Engineer: The target is riboflavin kinase from Alteromonadaceae, possibly one domain of it: MAQWKSVAGIIVQGHQVASGKAKDSPYPDGSIPLQMPFFRELGLDLSQCFPGTLNVAITPHKFKMLRPSHIFEKVEWIAGFNAETFSFAECKLVFGEISMRGYVHYPHPETKTQHFHNDQLLEVLCPFVEGIRYGDKVRLEYLQEQIDVSEQ

The starting minibinder has 75 residues: DYLEEFGLSEDDLETEEMREAYEALKKEYEKNPTKEKRDYFAGFLVAVRAYKESGGDVDKAKAAALAYYEEARKQ

Computed backbone of the complex, before any changes:
């Protein structure tokens, strides 16, 4: 039986998204479109999603992946230069009356060249959400067997 | 020689990961030379060249590959 839970969130700029939206990102906006063919080949078709993440801050709550719906180990989406592990957990992004099914996209921090990660920020892939802007309040619905969200 | 076309030599494949990627991408391209496989292979070579030119900066190599792939997708 599915155990959907809900947490309040705010749409924010991520570190890479903020620096990469027009400026100094070493990873231009578009990393998701480059990753998506690899995920499709490995069994997750994200073609219904907008090819970019919404960054949902759930502060002061924190999250931890438990049993994600998909785990892809050591994906070399830049051959010879990275091998990143990705987890995907099912979610729903709720903005006003809009409710979109999608996935929390979680690059495992232990496989990145940079050691920073933020357990209060979820990267959400879902269909395009009309009218959404930075600072907007949303609710993120998640399956508690897939993601643990700690109330603070 | 694919490496020479990018100003590279086998010595520029400095890590085992680079050497393995080179052989795998070369093999896949030669087996079935589609635009997609050519672009992946070329993007890898662009990354190796950026790695060499930056004195071993992995982030610059990844950025160069990403820029190449994004441009290639438009064509």
């Amino acid at each position: 039986m599915a155990q959907w839970k809900s947490v309040a969130g705010i749409i924010v700029q991520g570190h890479q998204v903020a620096s990469g939206k027009a400026k100094d990102s070493p990873y231009p906006d578009g990393s998701i479109p480059l990753q998506m063919p690899f995920f499709r080949e490995l069994g997750l078709d994200l073609s219904q999603c907008f090819p970019g993440t919404l960054n949902v801050a759930i502060t002061p709550h924190k999250f931890k992946m438990l049993r994600p719906s998909h785990i892809f180990e050591k994906v070399e989406w830049i051959a010879g230069f990275n091998a990143e592990t990705f987890s995907f957990a099912e979610c729903k992004l709720v903005f006003g009356e809009i409710s979109m099914r999608g996935y929390v996209h979680y690059p495992h921090p232990e496989t990145k060249t940079q050691h920073f990660h933020n357990d209060q920020l979820l990267e959400v892939l879902c269909p395009f959400v009309e009218g959404i802007r930075y600072g907007d309040k949303v609710r993120l619905e998640y399956l508690q067997e897939q993601i643990d969200v700690s109330e603070q | 020689d694919y490496l020479e076309e990018f100003g590279l030599s086998e010595d520029d494949l400095e890590t085992e990961e680079m050497r393995e990627a080179y052989e795998a991408l070369k093999k896949e391209y030669e087996k079935n030379p589609t635009k997609e496989k050519r672009d992946y292979f070329a993007g890898f070579l662009v990354a190796v060249r950026a790695y060499k030119e930056s004195g071993g900066d992995v982030d610059k190599a990844k950025a160069a590959a990403l820029a190449y792939y994004e441009e290639a997708r438009k064509q």

How does it sit?

Analyst: Every structure and binding effect here is a computational prediction rather than a measurement. Binder residues M18 in helix 2, F44, A47, V48 and Y51 in helix 3, and A61 and K62 in helix 4 surround F81 on a target loop. The binder's Y40, Y69 and R73 meet target F38, L34 and P33, respectively.

Engineer: Binder A61 touches target F81. Does A61L favour binding or disfavour it?

Analyst: The prediction strongly disfavours it. No reliable pose emerges, perhaps because leucine crowds the space F81 needs. The start remains the working design.

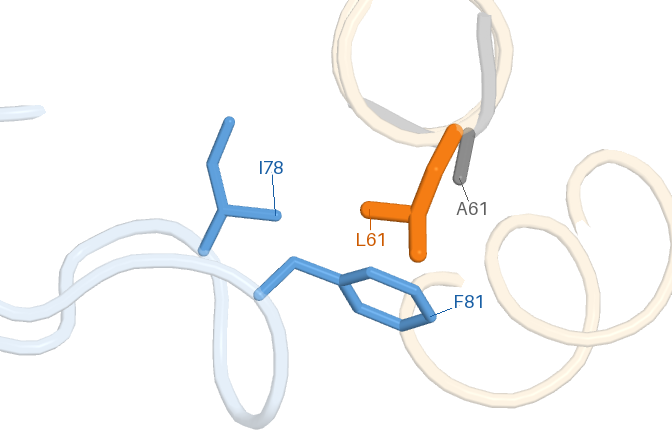
A61L overlaid on the earlier pose by target I78 and F81, with the old side chain gray, the new orange and the target blue. Dashes in these pictures mark polar contacts in a single prediction; the description keeps to bonds found in a majority of the models.

Engineer: Binder F44 lies against target F81, and Y69 against target L34. Does F44H/Y69H make it bind better?

Analyst: Yes, predicted binding rises greatly, and this becomes the working design. H44 hydrogen-bonds to the target's A79 backbone, while H69 keeps the L34 contact. Binder Y40 now also touches L34 and bonds to its backbone. Histidine may suit the loop by offering a polar group on a flat ring, though neither replacement is isolated.

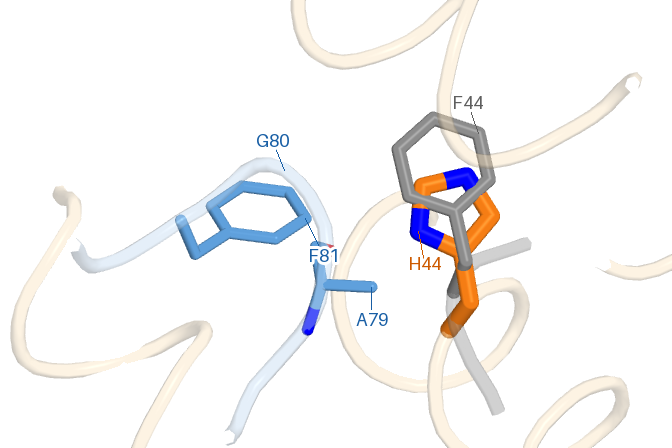
F44H beside target A79, G80 and F81.

Engineer: Binder L25 grazes target A79, D59 hydrogen-bonds to target T113, and H69 meets target L34. Following L25M/D59Y/H69W, how does binding compare with the working design?

Analyst: It is predicted to be far worse, with no dependable pose. Losing aspartate's bond or adding large rings to helix 4 could be responsible.

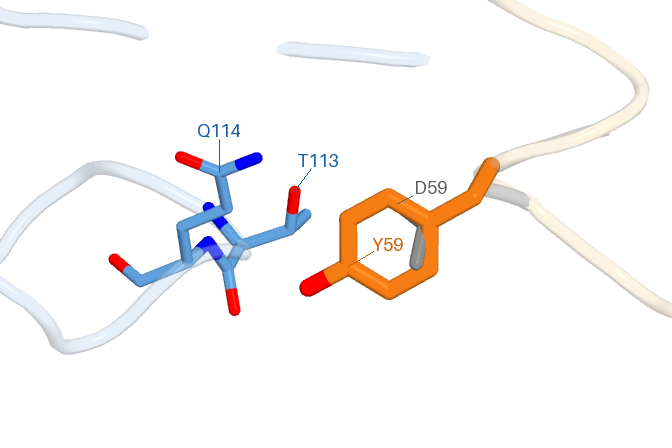
D59Y overlaid on the earlier pose, with target T113 and Q114.

Engineer: Binder E17, in helix 2, touches target G80, while D59 bonds to target T113. Does E17T/D59S help or hurt?

Analyst: It hurts predicted binding badly. T17 still touches G80 and binder A65 gains target I78, but S59 makes no lasting contact. Serine may be too short to reach T113, though T17 could share the blame.

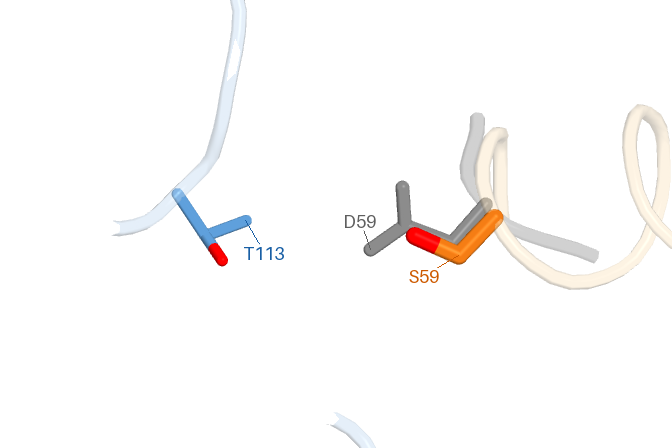
D59S near target T113.

Engineer: In helix 4, binder L66 rests against target W77 and I78, while K74 has no stable partner. Does L66F/K74E improve binding?

Analyst: No, modelled binding falls. F66 meets target G30 and S31 instead, and E74 stays unengaged. The rigid ring may fit poorly beside W77, although the charge reversal could also matter.

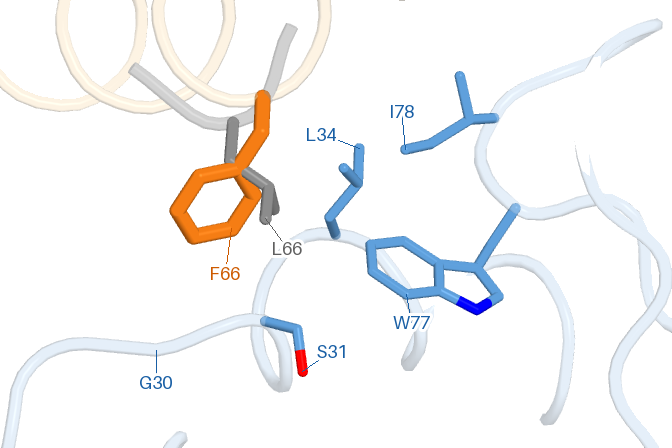
L66F among target G30, S31, L34, W77 and I78.

Engineer: Binder E17 and A47 touch target G80 and F81, respectively. Y40 contacts target L34 and F38 and bonds to L34's backbone. How does E17H/Y40L/A47L compare?

Analyst: Computed binding is much weaker, and the placement is uncertain. Leucine cannot make tyrosine's hydrogen bond, and at 47 it may crowd F81.

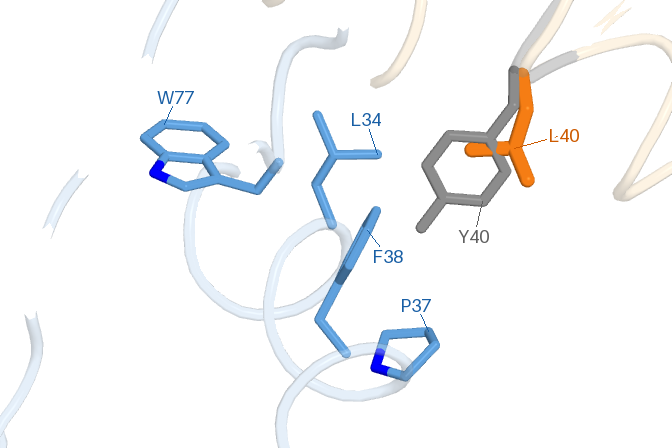
Y40L overlaid on the earlier pose, with target L34, P37, F38 and W77.

Engineer: Binder L25 brushes target A79, while A47 and V48 flank target F81. Is L25F/A47L/V48I favourable or unfavourable?

Analyst: Very unfavourable in the prediction, with no settled pose. All three replacements add bulk, so they may overfill the space that receives the loop.

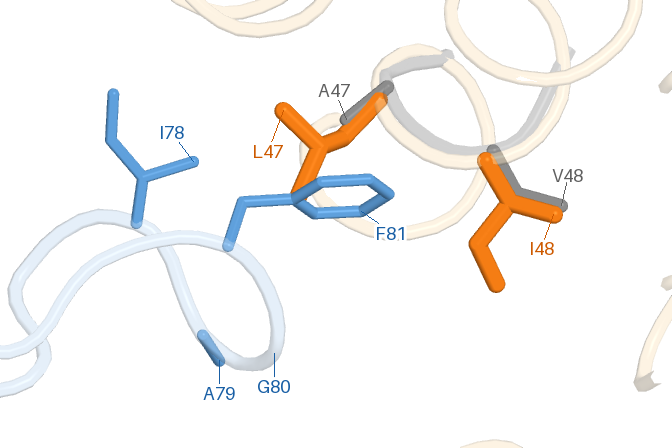
A47L/V48I overlaid on the earlier pose, with target I78, A79, G80 and F81.

Engineer: Binder E36 skims target P37, V48 meets target F81, and L66 meets target W77 and I78. Does E36A/V48P/L66R bind better?

Analyst: No, it is expected to bind far worse and has no trustworthy pose. Proline may disrupt helix 3, while arginine brings charge to a hydrophobic patch.

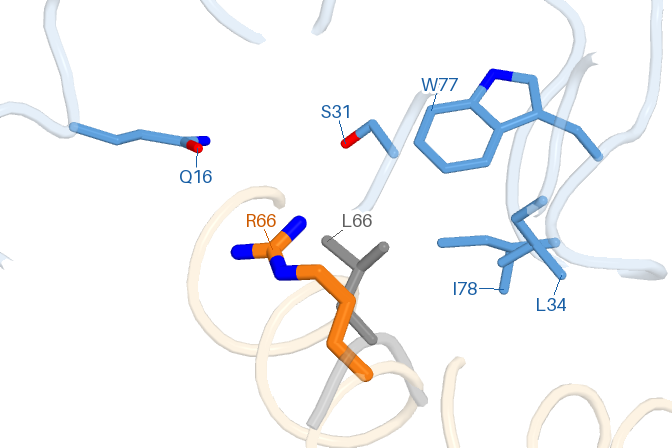
L66R overlaid on the earlier pose, with target Q16, S31, L34, W77 and I78.

Engineer: Binder A61 still sits against target F81. Following A61K, how does the mutant compare?

Analyst: Predicted binding is far poorer, without a clear pose. Since leucine and lysine both do badly here despite different chemistry, size is the likely problem.

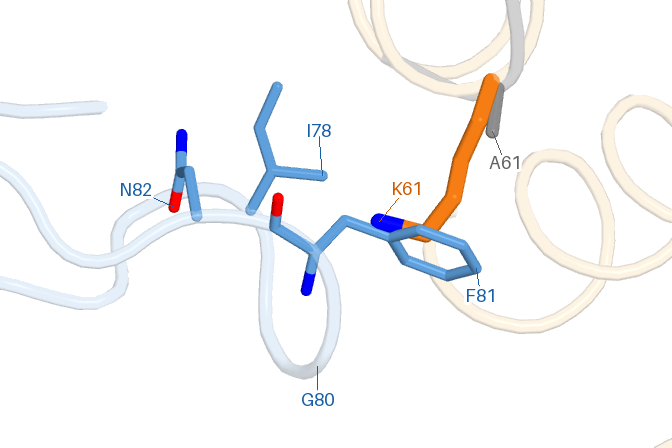
A61K overlaid on the earlier pose, with target I78, G80, F81 and N82.

Engineer: Binder H44 bonds to the target's A79 backbone, while A47 and H69 touch target F81 and L34. Does H44F/A47W/H69L favour binding or disfavour it?

Analyst: It heavily disfavours modelled binding, and no convincing pose appears. Phenylalanine cannot supply the bond, and tryptophan probably obstructs F81, but the effects cannot be separated.

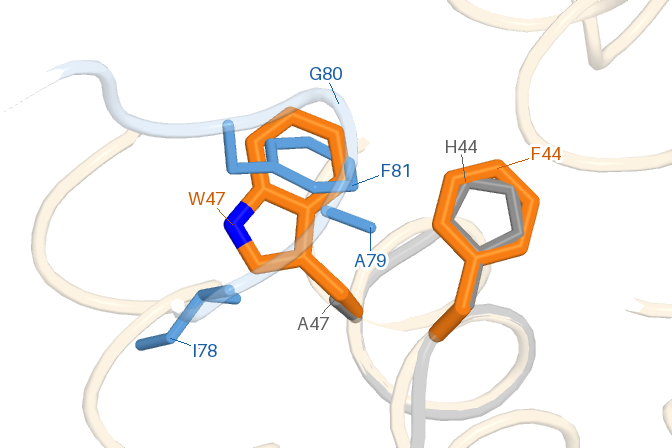
H44F/A47W overlaid on the earlier pose, with target I78, A79, G80 and F81.

Engineer: Binder A21, in helix 2, touches target A79. Does A21S strengthen binding?

Analyst: No, predicted binding stays about the same, so alanine stays. Serine keeps A79 and hydrogen-bonds to the target's G80 backbone, while binder L66 loses target I78. The gain and loss may cancel.

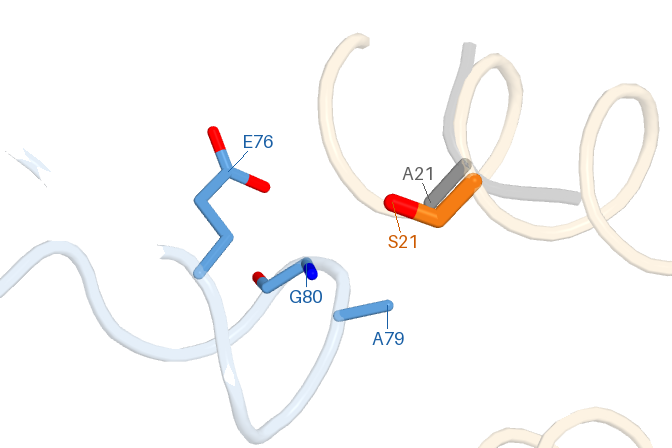
A21S beside target E76, A79 and G80.

Engineer: Binder F6 in helix 1 and S9 in a loop lack lasting target contacts. Y40 touches target L34 and F38, with its bond to L34's backbone. How does F6Y/S9T/Y40R compare?

Analyst: It is predicted to bind better and becomes the working design. Y6 and T9 stay unengaged, R40 only grazes F38, and binder L66 loses target I78. However, binder V58 gains target T113, and K62 gains a hydrogen bond to the target's N82 backbone and a salt bridge with its E84. A shift in seating may explain the benefit, but no single replacement can be credited.

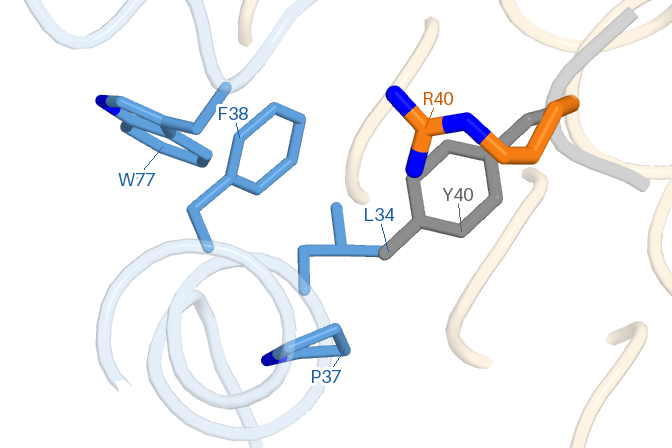
Y40R near target L34, P37, F38 and W77.

Engineer: Binder L66 now contacts target G30, S31 and W77. Does L66V help or hurt?

Analyst: It helps computed binding and is carried forward. V66 meets target G30, L34 and W77, and binder K62 adds packing against target N82. The shorter hydrophobic side chain may let helix 4 settle more snugly.

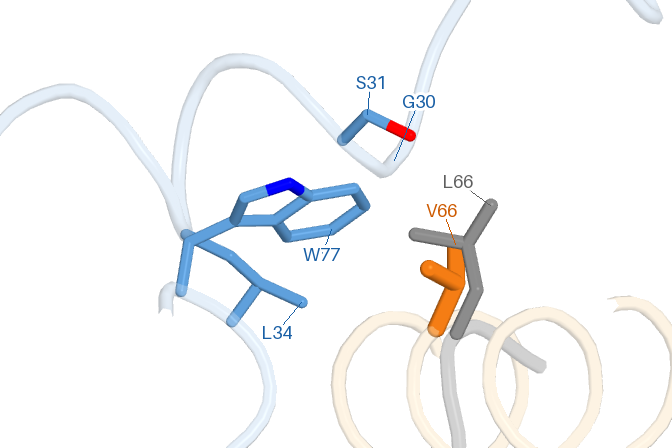
L66V among target G30, S31, L34 and W77.

Engineer: Binder E17 touches target G80, while V48 and A61 touch target F81. Does E17Q/V48F/A61S bind better?

Analyst: No, predicted binding drops. Q17 keeps G80 and hydrogen-bonds to target E76 and the F81 backbone, and F48 and S61 both meet F81. Other contacts appear too, but binder V58 loses target T113 and A65 loses target I78. Extra bulk around F81 may displace helix 4, outweighing the new bonds.

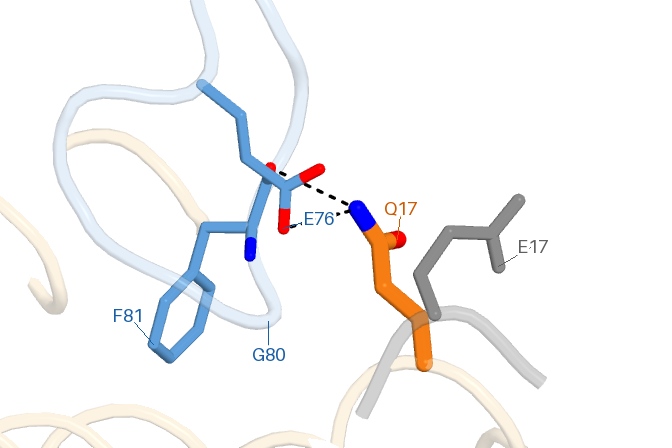
E17Q beside target E76, G80 and F81.

Engineer: Binder A21 meets target A79, and Y51 meets target F81. Following A21R/Y51W, how does binding compare?

Analyst: It is modelled as weaker. R21 forms a salt bridge with target E76 and touches target A79 and G80, while W51 and binder V58 both meet F81. These contacts don't explain the decline.

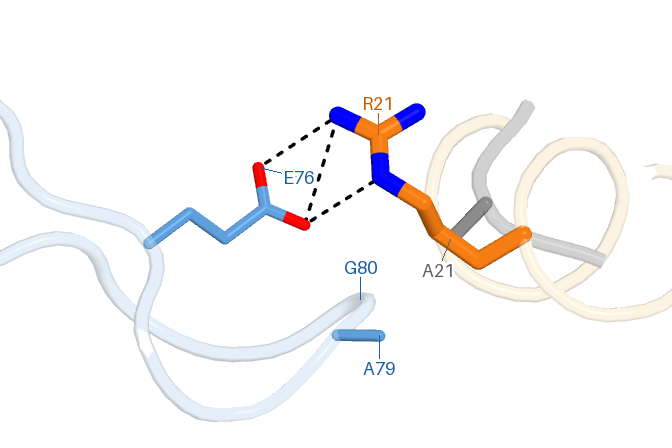
A21R beside target E76, A79 and G80.

Engineer: Binder E70, in helix 4, touches target G30 and lies near the similarly negative target D29. Does E70R favour binding or disfavour it?

Analyst: Neither, the prediction suggests, so glutamate stays. R70 rests against D29 without a salt bridge. Water may already screen the original repulsion.

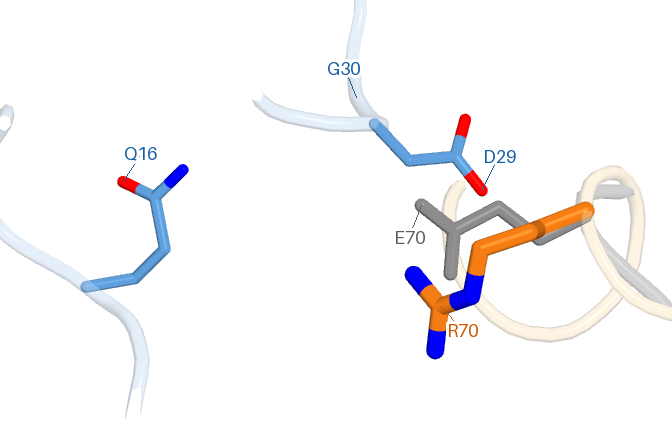
E70R near target Q16, D29 and G30.

Engineer: Which design comes out best overall?

Analyst: The one carrying F6Y/S9T/Y40R/F44H/L66V/Y69H, which has a confidently modelled interface and is predicted to bind far better than the start: DYLEEYGLTEDDLETEEMREAYEALKKEYEKNPTKEKRDRFAGHLVAVRAYKESGGDVDKAKAAAVAYHEEARKQ

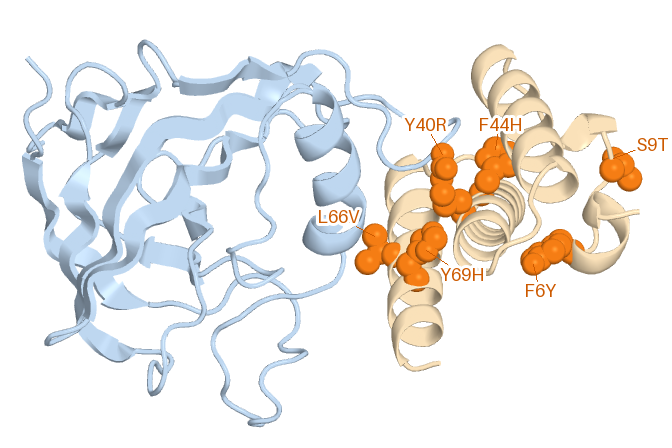
The whole final complex, with the target pale blue, the binder pale orange and side chains that differ from the start as orange spheres.

Engineer: What does this target want from a binder?

Analyst: The predictions favour a hydrophobic pocket for target F81, lined by binder M18, V48 and Y51, with small alanines at 47 and 61. Around it they favour polar anchors: H44 to the target's A79 backbone, D59 to its T113, and K62 to its N82 and E84. Compact, hydrophobic V66 suits target L34 and W77, with H69 alongside.

They disfavour large side chains at 61. Combined replacements also suggest, less firmly, avoiding bulk at 47, 48 and 66, proline in helix 3, and the loss of D59. Extra polar bonds from 17 or 21 bring no predicted gain in these mutants, so leaving room for F81 appears to matter more than adding contacts.